The surface this antibody covers is a mixed one: the face of a short helix, several strands, and the loops between them, which are rich in serine and acidic residues. It belongs to a bacterial DUF2924 domain-containing protein, and the binder is an Fv, the paired variable domains of a heavy chain (HC) and a light chain (LC). Every structure and binding outcome here is computed, not measured.

The target sequence: MIETHQGRKMMTHSEAVRMVRGKRNAERRKVGNNTYAEILSDGSVGIMLHSTYVVKIHEDGTYTLNSGGWQTLTTKDRINQYSPRYVFQKNYEWFVKINDKPYPFLDGMVVS

The starting design: VH: EVQLQQSGPELVKPGASVKMSCKASGYTFTNYAMHWVKQKPGQGLEWIGYILPKVDLAKYNEKFKGKATLTSDKSSSTAYMELSSLASEDSAVYYCARFKNQGGLAYWGQGTLVTVSA VL: NIMMTQSPSSLAVSAGEKVTMSCKSSQSRRLAEVLKRSLAWYQQKPGQSPKLLIYWASKRDSGVPDRFTGSGSGTDFTLTISSVQAEDLAVYYCHQHLRYSTFGGGTKLEIK

Binder residues carry an HC or LC prefix, and unprefixed residues belong to the target. Numbering runs sequentially along each chain rather than following an antibody scheme. Each round is compared with the baseline, the best design so far.

## Round 1: HC L52Y and LC E33Q

Would HC L52Y and LC E33Q be worth keeping? Not especially: predicted binding barely changes. In CDR-H2, HC L52 rests against H13, G43 and E59, whereas tyrosine concentrates on H13 and hydrogen-bonds to it. In CDR-L1, the glutamine loosens the contact with G68 and only grazes N66. Gains and losses may cancel, and the baseline stays.

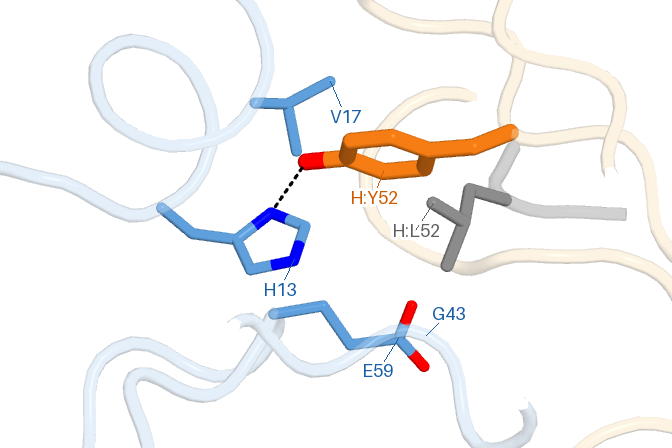
HC L52Y beside H13, V17, G43 and E59, with the old side chain gray, the new one orange and target residues blue. Dashes in these pictures mark polar contacts in a single prediction; the text goes by what most predictions agree on, which may be fewer bonds.

## Round 2: HC L52W and LC R99F

Is HC L52W with LC R99F beneficial, detrimental or neutral? Strongly detrimental, by prediction, and both are dropped. The variant cannot be placed reliably on the target, so its contacts are unknown. Tryptophan may be too large for the leucine's spot, and phenylalanine cannot replace the salt bridge from LC R99, in CDR-L3, to E38. Either change could be responsible.

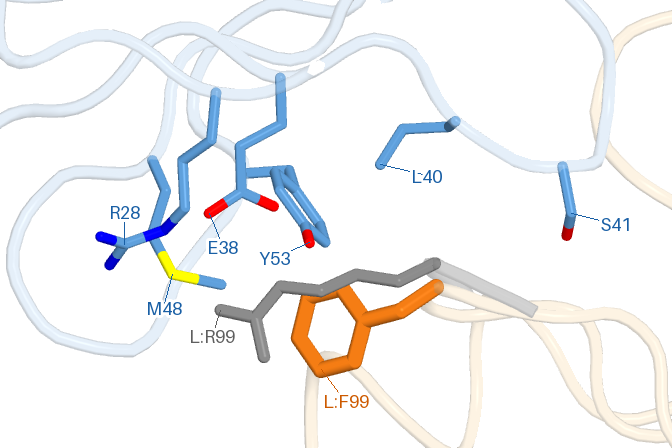
LC R99F, overlaid on the baseline's pose, near R28, E38, L40, S41, M48 and Y53.

## Round 3: LC L31H

Might LC L31H make this a weaker binder? Not weaker, just equivalent in the model. The CDR-L1 leucine leans on S51, while the more polar histidine only brushes S51 and M48. That looser fit seems to cost little, and the leucine stays.

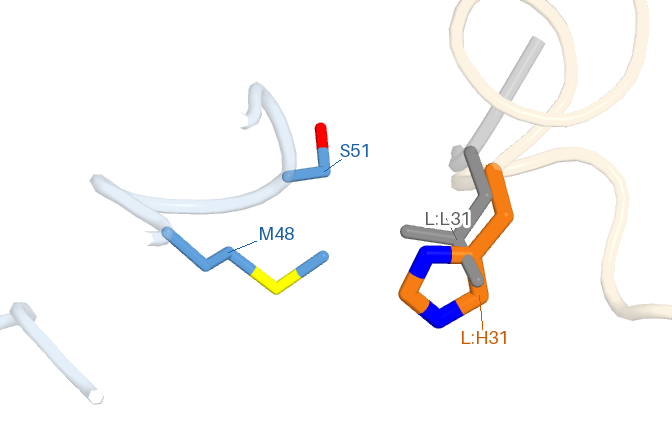
LC L31H next to M48 and S51.

## Round 4: HC L52F and HC N101S

Do HC L52F and HC N101S weaken the interaction? Yes, it is predicted to weaken, so neither is kept. Phenylalanine holds on to H13 and E59 but loses G43, and the serine in CDR-H3 preserves the asparagine's hydrogen bond to D60. A ring may fit awkwardly at HC 52, with tyrosine's hydrogen bond compensating in round 1, but the serine could also be at fault.

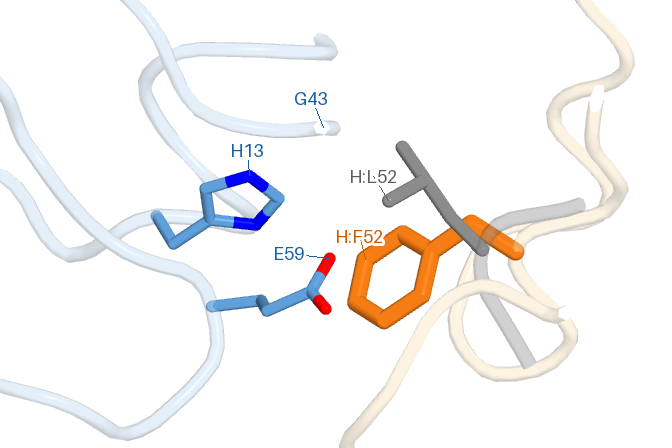
HC L52F among H13, G43 and E59.

## Round 5: HC V55L

Does HC V55L hurt binding? No, it is predicted to help. The CDR-H2 valine reaches only S14 on the target's helix, while the longer leucine also meets V17. Covering that nonpolar side chain is a likely source of the gain, although contacts shift elsewhere too, including a new hydrogen bond from LC Y100 to E27. This becomes the baseline.

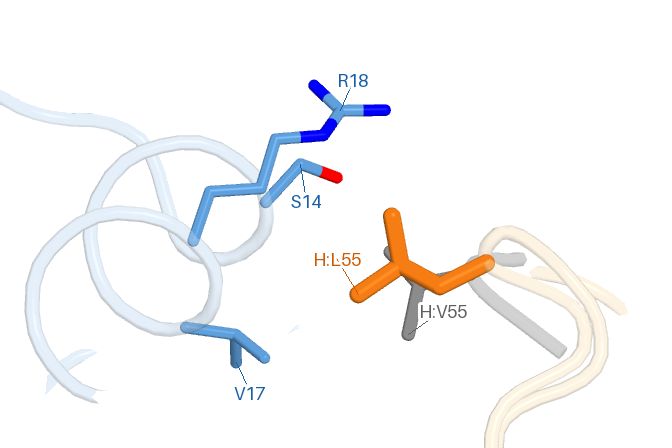
HC V55L facing S14, V17 and R18.

## Round 6: HC P53L

Does HC P53L make the antibody bind better? No, predicted binding stays about the same. The CDR-H2 proline hardly reaches E59, and its replacement hydrogen-bonds to E59 through the backbone. Removing proline frees a backbone NH, but the new bond brings no clear benefit, so the proline stays.

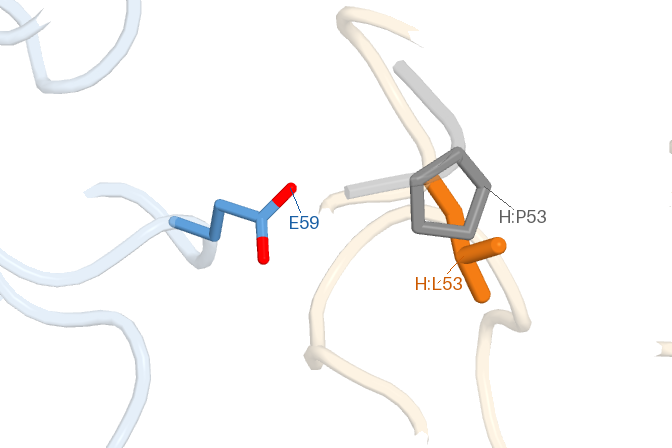
HC P53L beside E59.

## Round 7: HC N101T and LC L31F

Are HC N101T and LC L31F worth adopting? Yes, predicted binding improves. Threonine keeps the asparagine's contact with H58 and hydrogen bond to D60, while giving up a bond to T62. Phenylalanine extends the leucine's S51 contact to M48, and methionine is a good partner for an aromatic ring. The credit cannot be divided, and both enter the baseline.

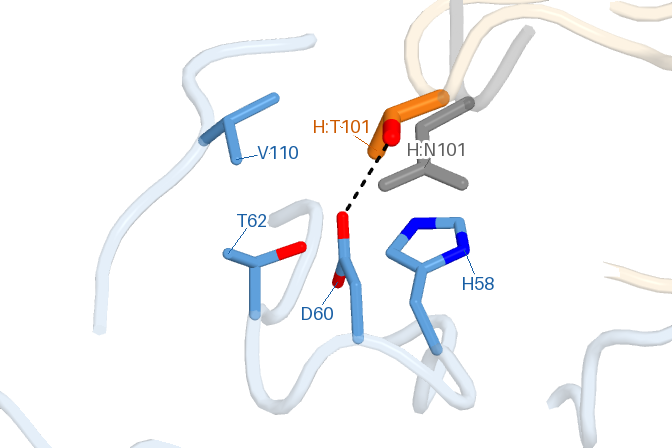
HC N101T with H58, D60, T62 and V110.

## Round 8: HC Q102N and LC H97Y

Where do HC Q102N and LC H97Y fall: helpful, harmful or neutral? Neutral, as modelled. The CDR-H3 glutamine just skims V110, whereas the shorter asparagine settles against V110 and T64, hydrogen-bonding to T64 and the G108 backbone. In CDR-L3, tyrosine touches S41 and D42 as lightly as histidine does. The contacts look better than the outcome, and the baseline holds.

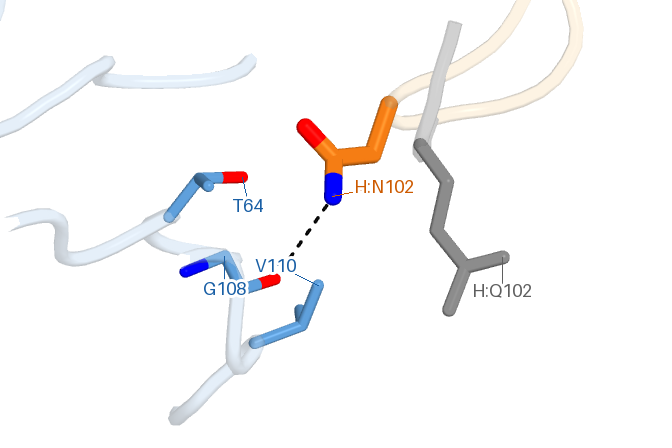
HC Q102N near T64, G108 and V110.

## Round 9: LC A32S and LC Y100V

Could LC A32S and LC Y100V leave us with a weaker binder? No, the prediction is for an equivalent one. Neither alanine nor serine at LC 32 makes steady contact. Valine in CDR-L3 loses the tyrosine's hydrogen bond to E27 but keeps the backbone bond to S41, suggesting that the E27 bond is dispensable. Neither change is kept.

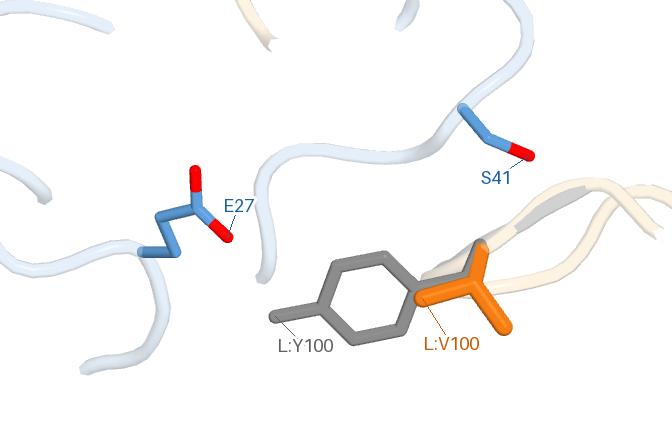
LC Y100V with E27 and S41.

## Round 10: HC Q102N and LC Y100V

Does pairing HC Q102N with LC Y100V weaken the interaction? No, the computed interaction is essentially unaffected. The asparagine again engages T64, G108 and V110. This time the valine loses the bonds to both E27 and S41, but neighboring LC S101 makes a backbone bond to S41, perhaps compensating. The baseline stands.

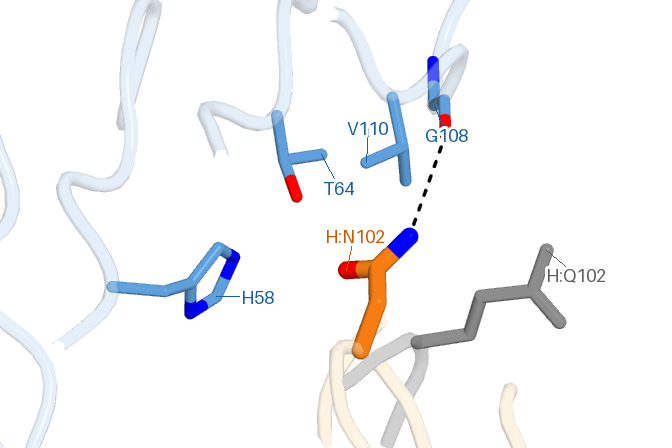
HC Q102N among H58, T64, G108 and V110.

## Round 11: HC F99W

Does HC F99W hurt binding? Yes, the model says it does. Both rings lie against D42 from CDR-H3, and LC R99 even regains its salt bridge to E38, so the contacts do not explain the decline. Tryptophan may simply be too bulky here, and the phenylalanine stays.

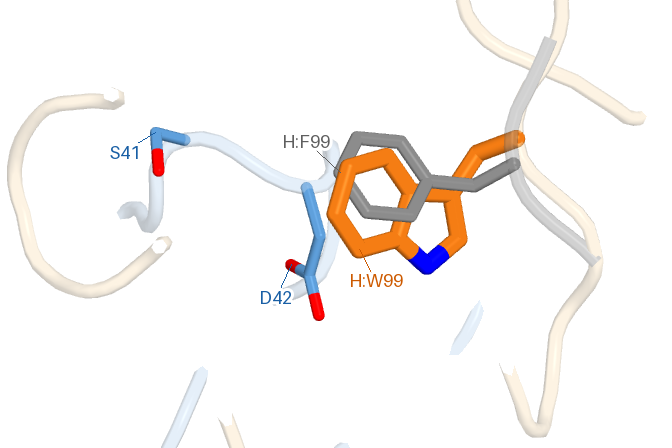
HC F99W beside S41 and D42.

## Round 12: HC Q102N and LC V34A

Do HC Q102N and LC V34A give a better binder? Yes, predicted binding goes up, and both join the baseline. The asparagine makes its familiar contacts with T64, G108 and V110. In CDR-L1, alanine lets go of T52 but keeps Y53, and LC R30 comes to rest on S51, so the smaller side chain may let the loop settle. The asparagine's earlier pairings were neutral, which points toward the alanine or the combination, but neither is tested alone.

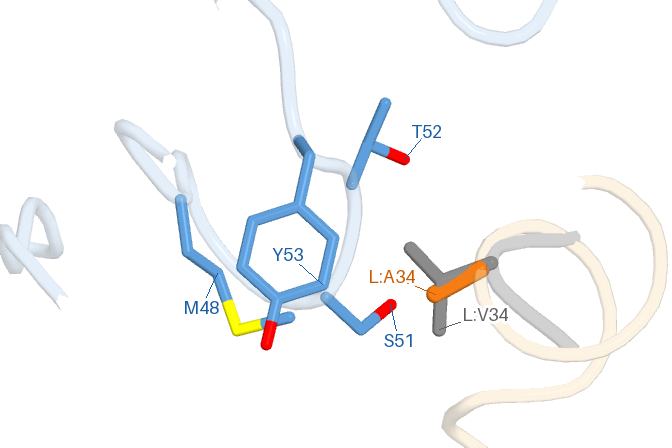
LC V34A near M48, S51, T52 and Y53.

## Round 13: LC K36R and LC R99S

Would LC K36R and LC R99S earn a place? Not really: modelled binding hardly moves. LC 36 has no steady contact either way. LC R99 lies against E38 but also near the like-charged R28, and serine removes that repulsion while hydrogen-bonding to E38. A positive charge seems optional here, and the baseline is unchanged.

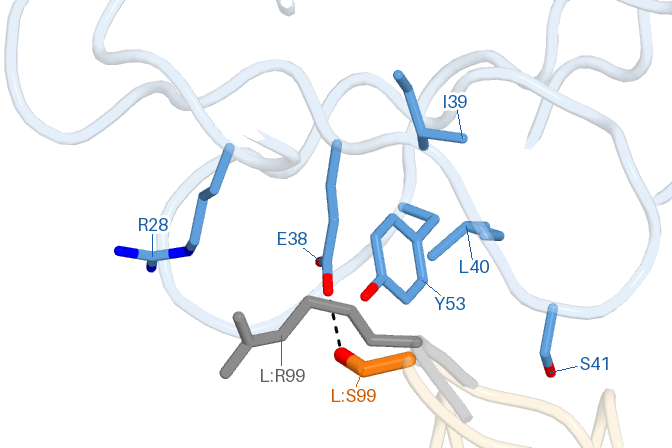
LC R99S with R28, E38, I39, L40, S41 and Y53.

## Round 14: HC K54R and HC N102G

Is HC K54R with HC N102G a gain, a loss or neither? Neither, by prediction, so it is set aside. Arginine in CDR-H2 keeps the lysine's hydrogen bond to the E59 backbone, though it no longer nestles against that residue. Glycine gives up the asparagine's bonds and only skims H58 and T64, hinting that those bonds contribute less than they appear to.

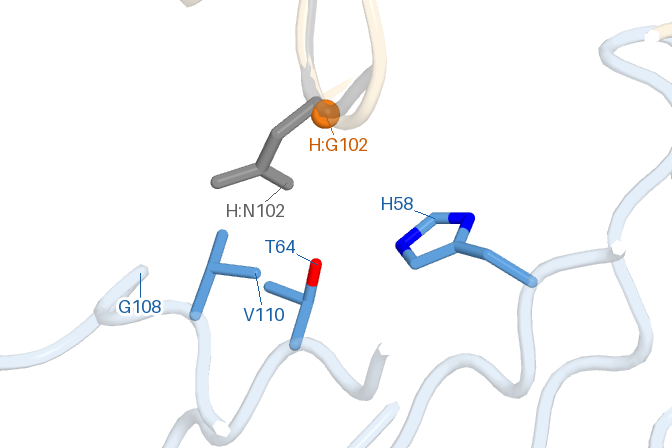
HC N102G near H58, T64, G108 and V110.

## Round 15: HC P53K and HC L55P

Might HC P53K and HC L55P make a weaker binder? No, an equivalent one is expected, and the baseline stays. Lysine, like leucine in round 6, adds a backbone hydrogen bond to E59. Proline at HC 55 still covers S14 and V17, which fits the idea that nonpolar contact with V17 matters more than which residue supplies it.

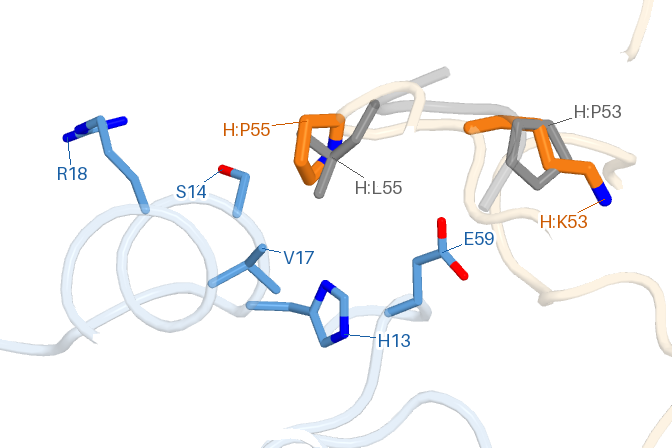
HC L55P and HC P53K with H13, S14, V17, R18 and E59.

## Round 16: HC N102G and LC F31L

Do HC N102G and LC F31L loosen the interaction? No, it is essentially unaffected in the model, and neither is adopted. Glycine again sheds the bonds to T64 and G108. The restored leucine now reaches both M48 and S51, just as phenylalanine does, so a ring does not appear essential there.

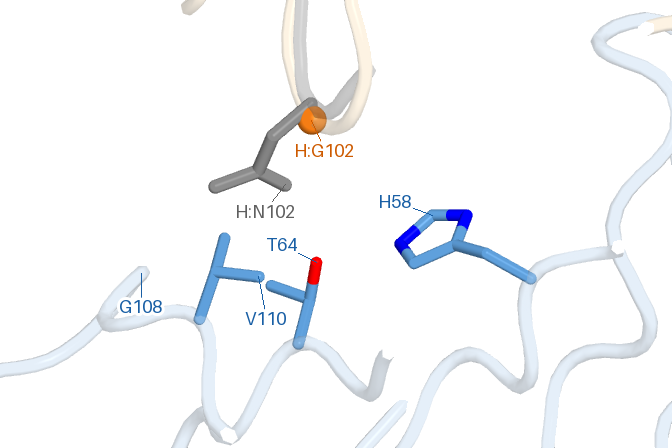
HC N102G alongside H58, T64, G108 and V110.

## Round 17: HC P53I and LC F31Y

Do HC P53I and LC F31Y hurt binding? No, predicted binding is essentially unchanged. Isoleucine is as marginal to E59 as proline, and tyrosine keeps the M48 and S51 contacts without finding a partner for its hydroxyl. The baseline remains.

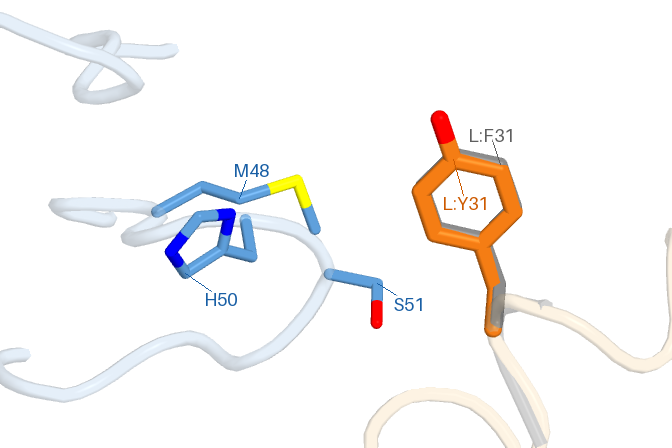
LC F31Y beside M48, H50 and S51.

## What this target wants

The best design is the baseline from round 12, carrying HC V55L, HC N101T, HC Q102N, LC L31F and LC V34A. Its interface is modelled with confidence, and it is predicted to bind far better than the start.

The final sequence: VH: EVQLQQSGPELVKPGASVKMSCKASGYTFTNYAMHWVKQKPGQGLEWIGYILPKLDLAKYNEKFKGKATLTSDKSSSTAYMELSSLASEDSAVYYCARFKTNGGLAYWGQGTLVTVSA VL: NIMMTQSPSSLAVSAGEKVTMSCKSSQSRRFAEALKRSLAWYQQKPGQSPKLLIYWASKRDSGVPDRFTGSGSGTDFTLTISSVQAEDLAVYYCHQHLRYSTFGGGTKLEIK

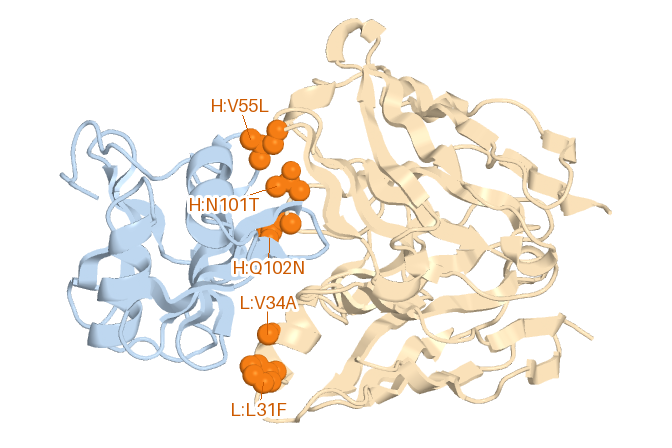
The final complex, with the target pale blue, the binder pale orange and side chains that differ from the start as orange spheres.

The predictions favor a binder that surrounds the S41–D42 loop, with HC W47, HC Y50 and HC F99 supplying aromatic surfaces and CDR-L3 supplying backbone hydrogen bonds. At the E59–D60 loop they favor hydrogen-bond donors, namely HC Y32, lysine or arginine at HC 54, and threonine at HC 101. HC K59 pairs with E27 in a salt bridge.

The clearest single gain comes from a nonpolar side chain at HC 55 that reaches V17. On the light chain, the models favor leucine or an aromatic against M48 at LC 31, and alanine by Y53 at LC 34, at least when paired with HC N102. HC 53 and HC 102 look tolerant, and extra hydrogen bonds there do not reliably help.

The main thing to avoid is added bulk near D42 and G43. Tryptophan at HC 99 is disfavored on its own, and no variant with an aromatic at HC 52 beats leucine. LC 99 is safest as a polar residue that can engage E38, though the evidence on those last two positions comes only from paired changes.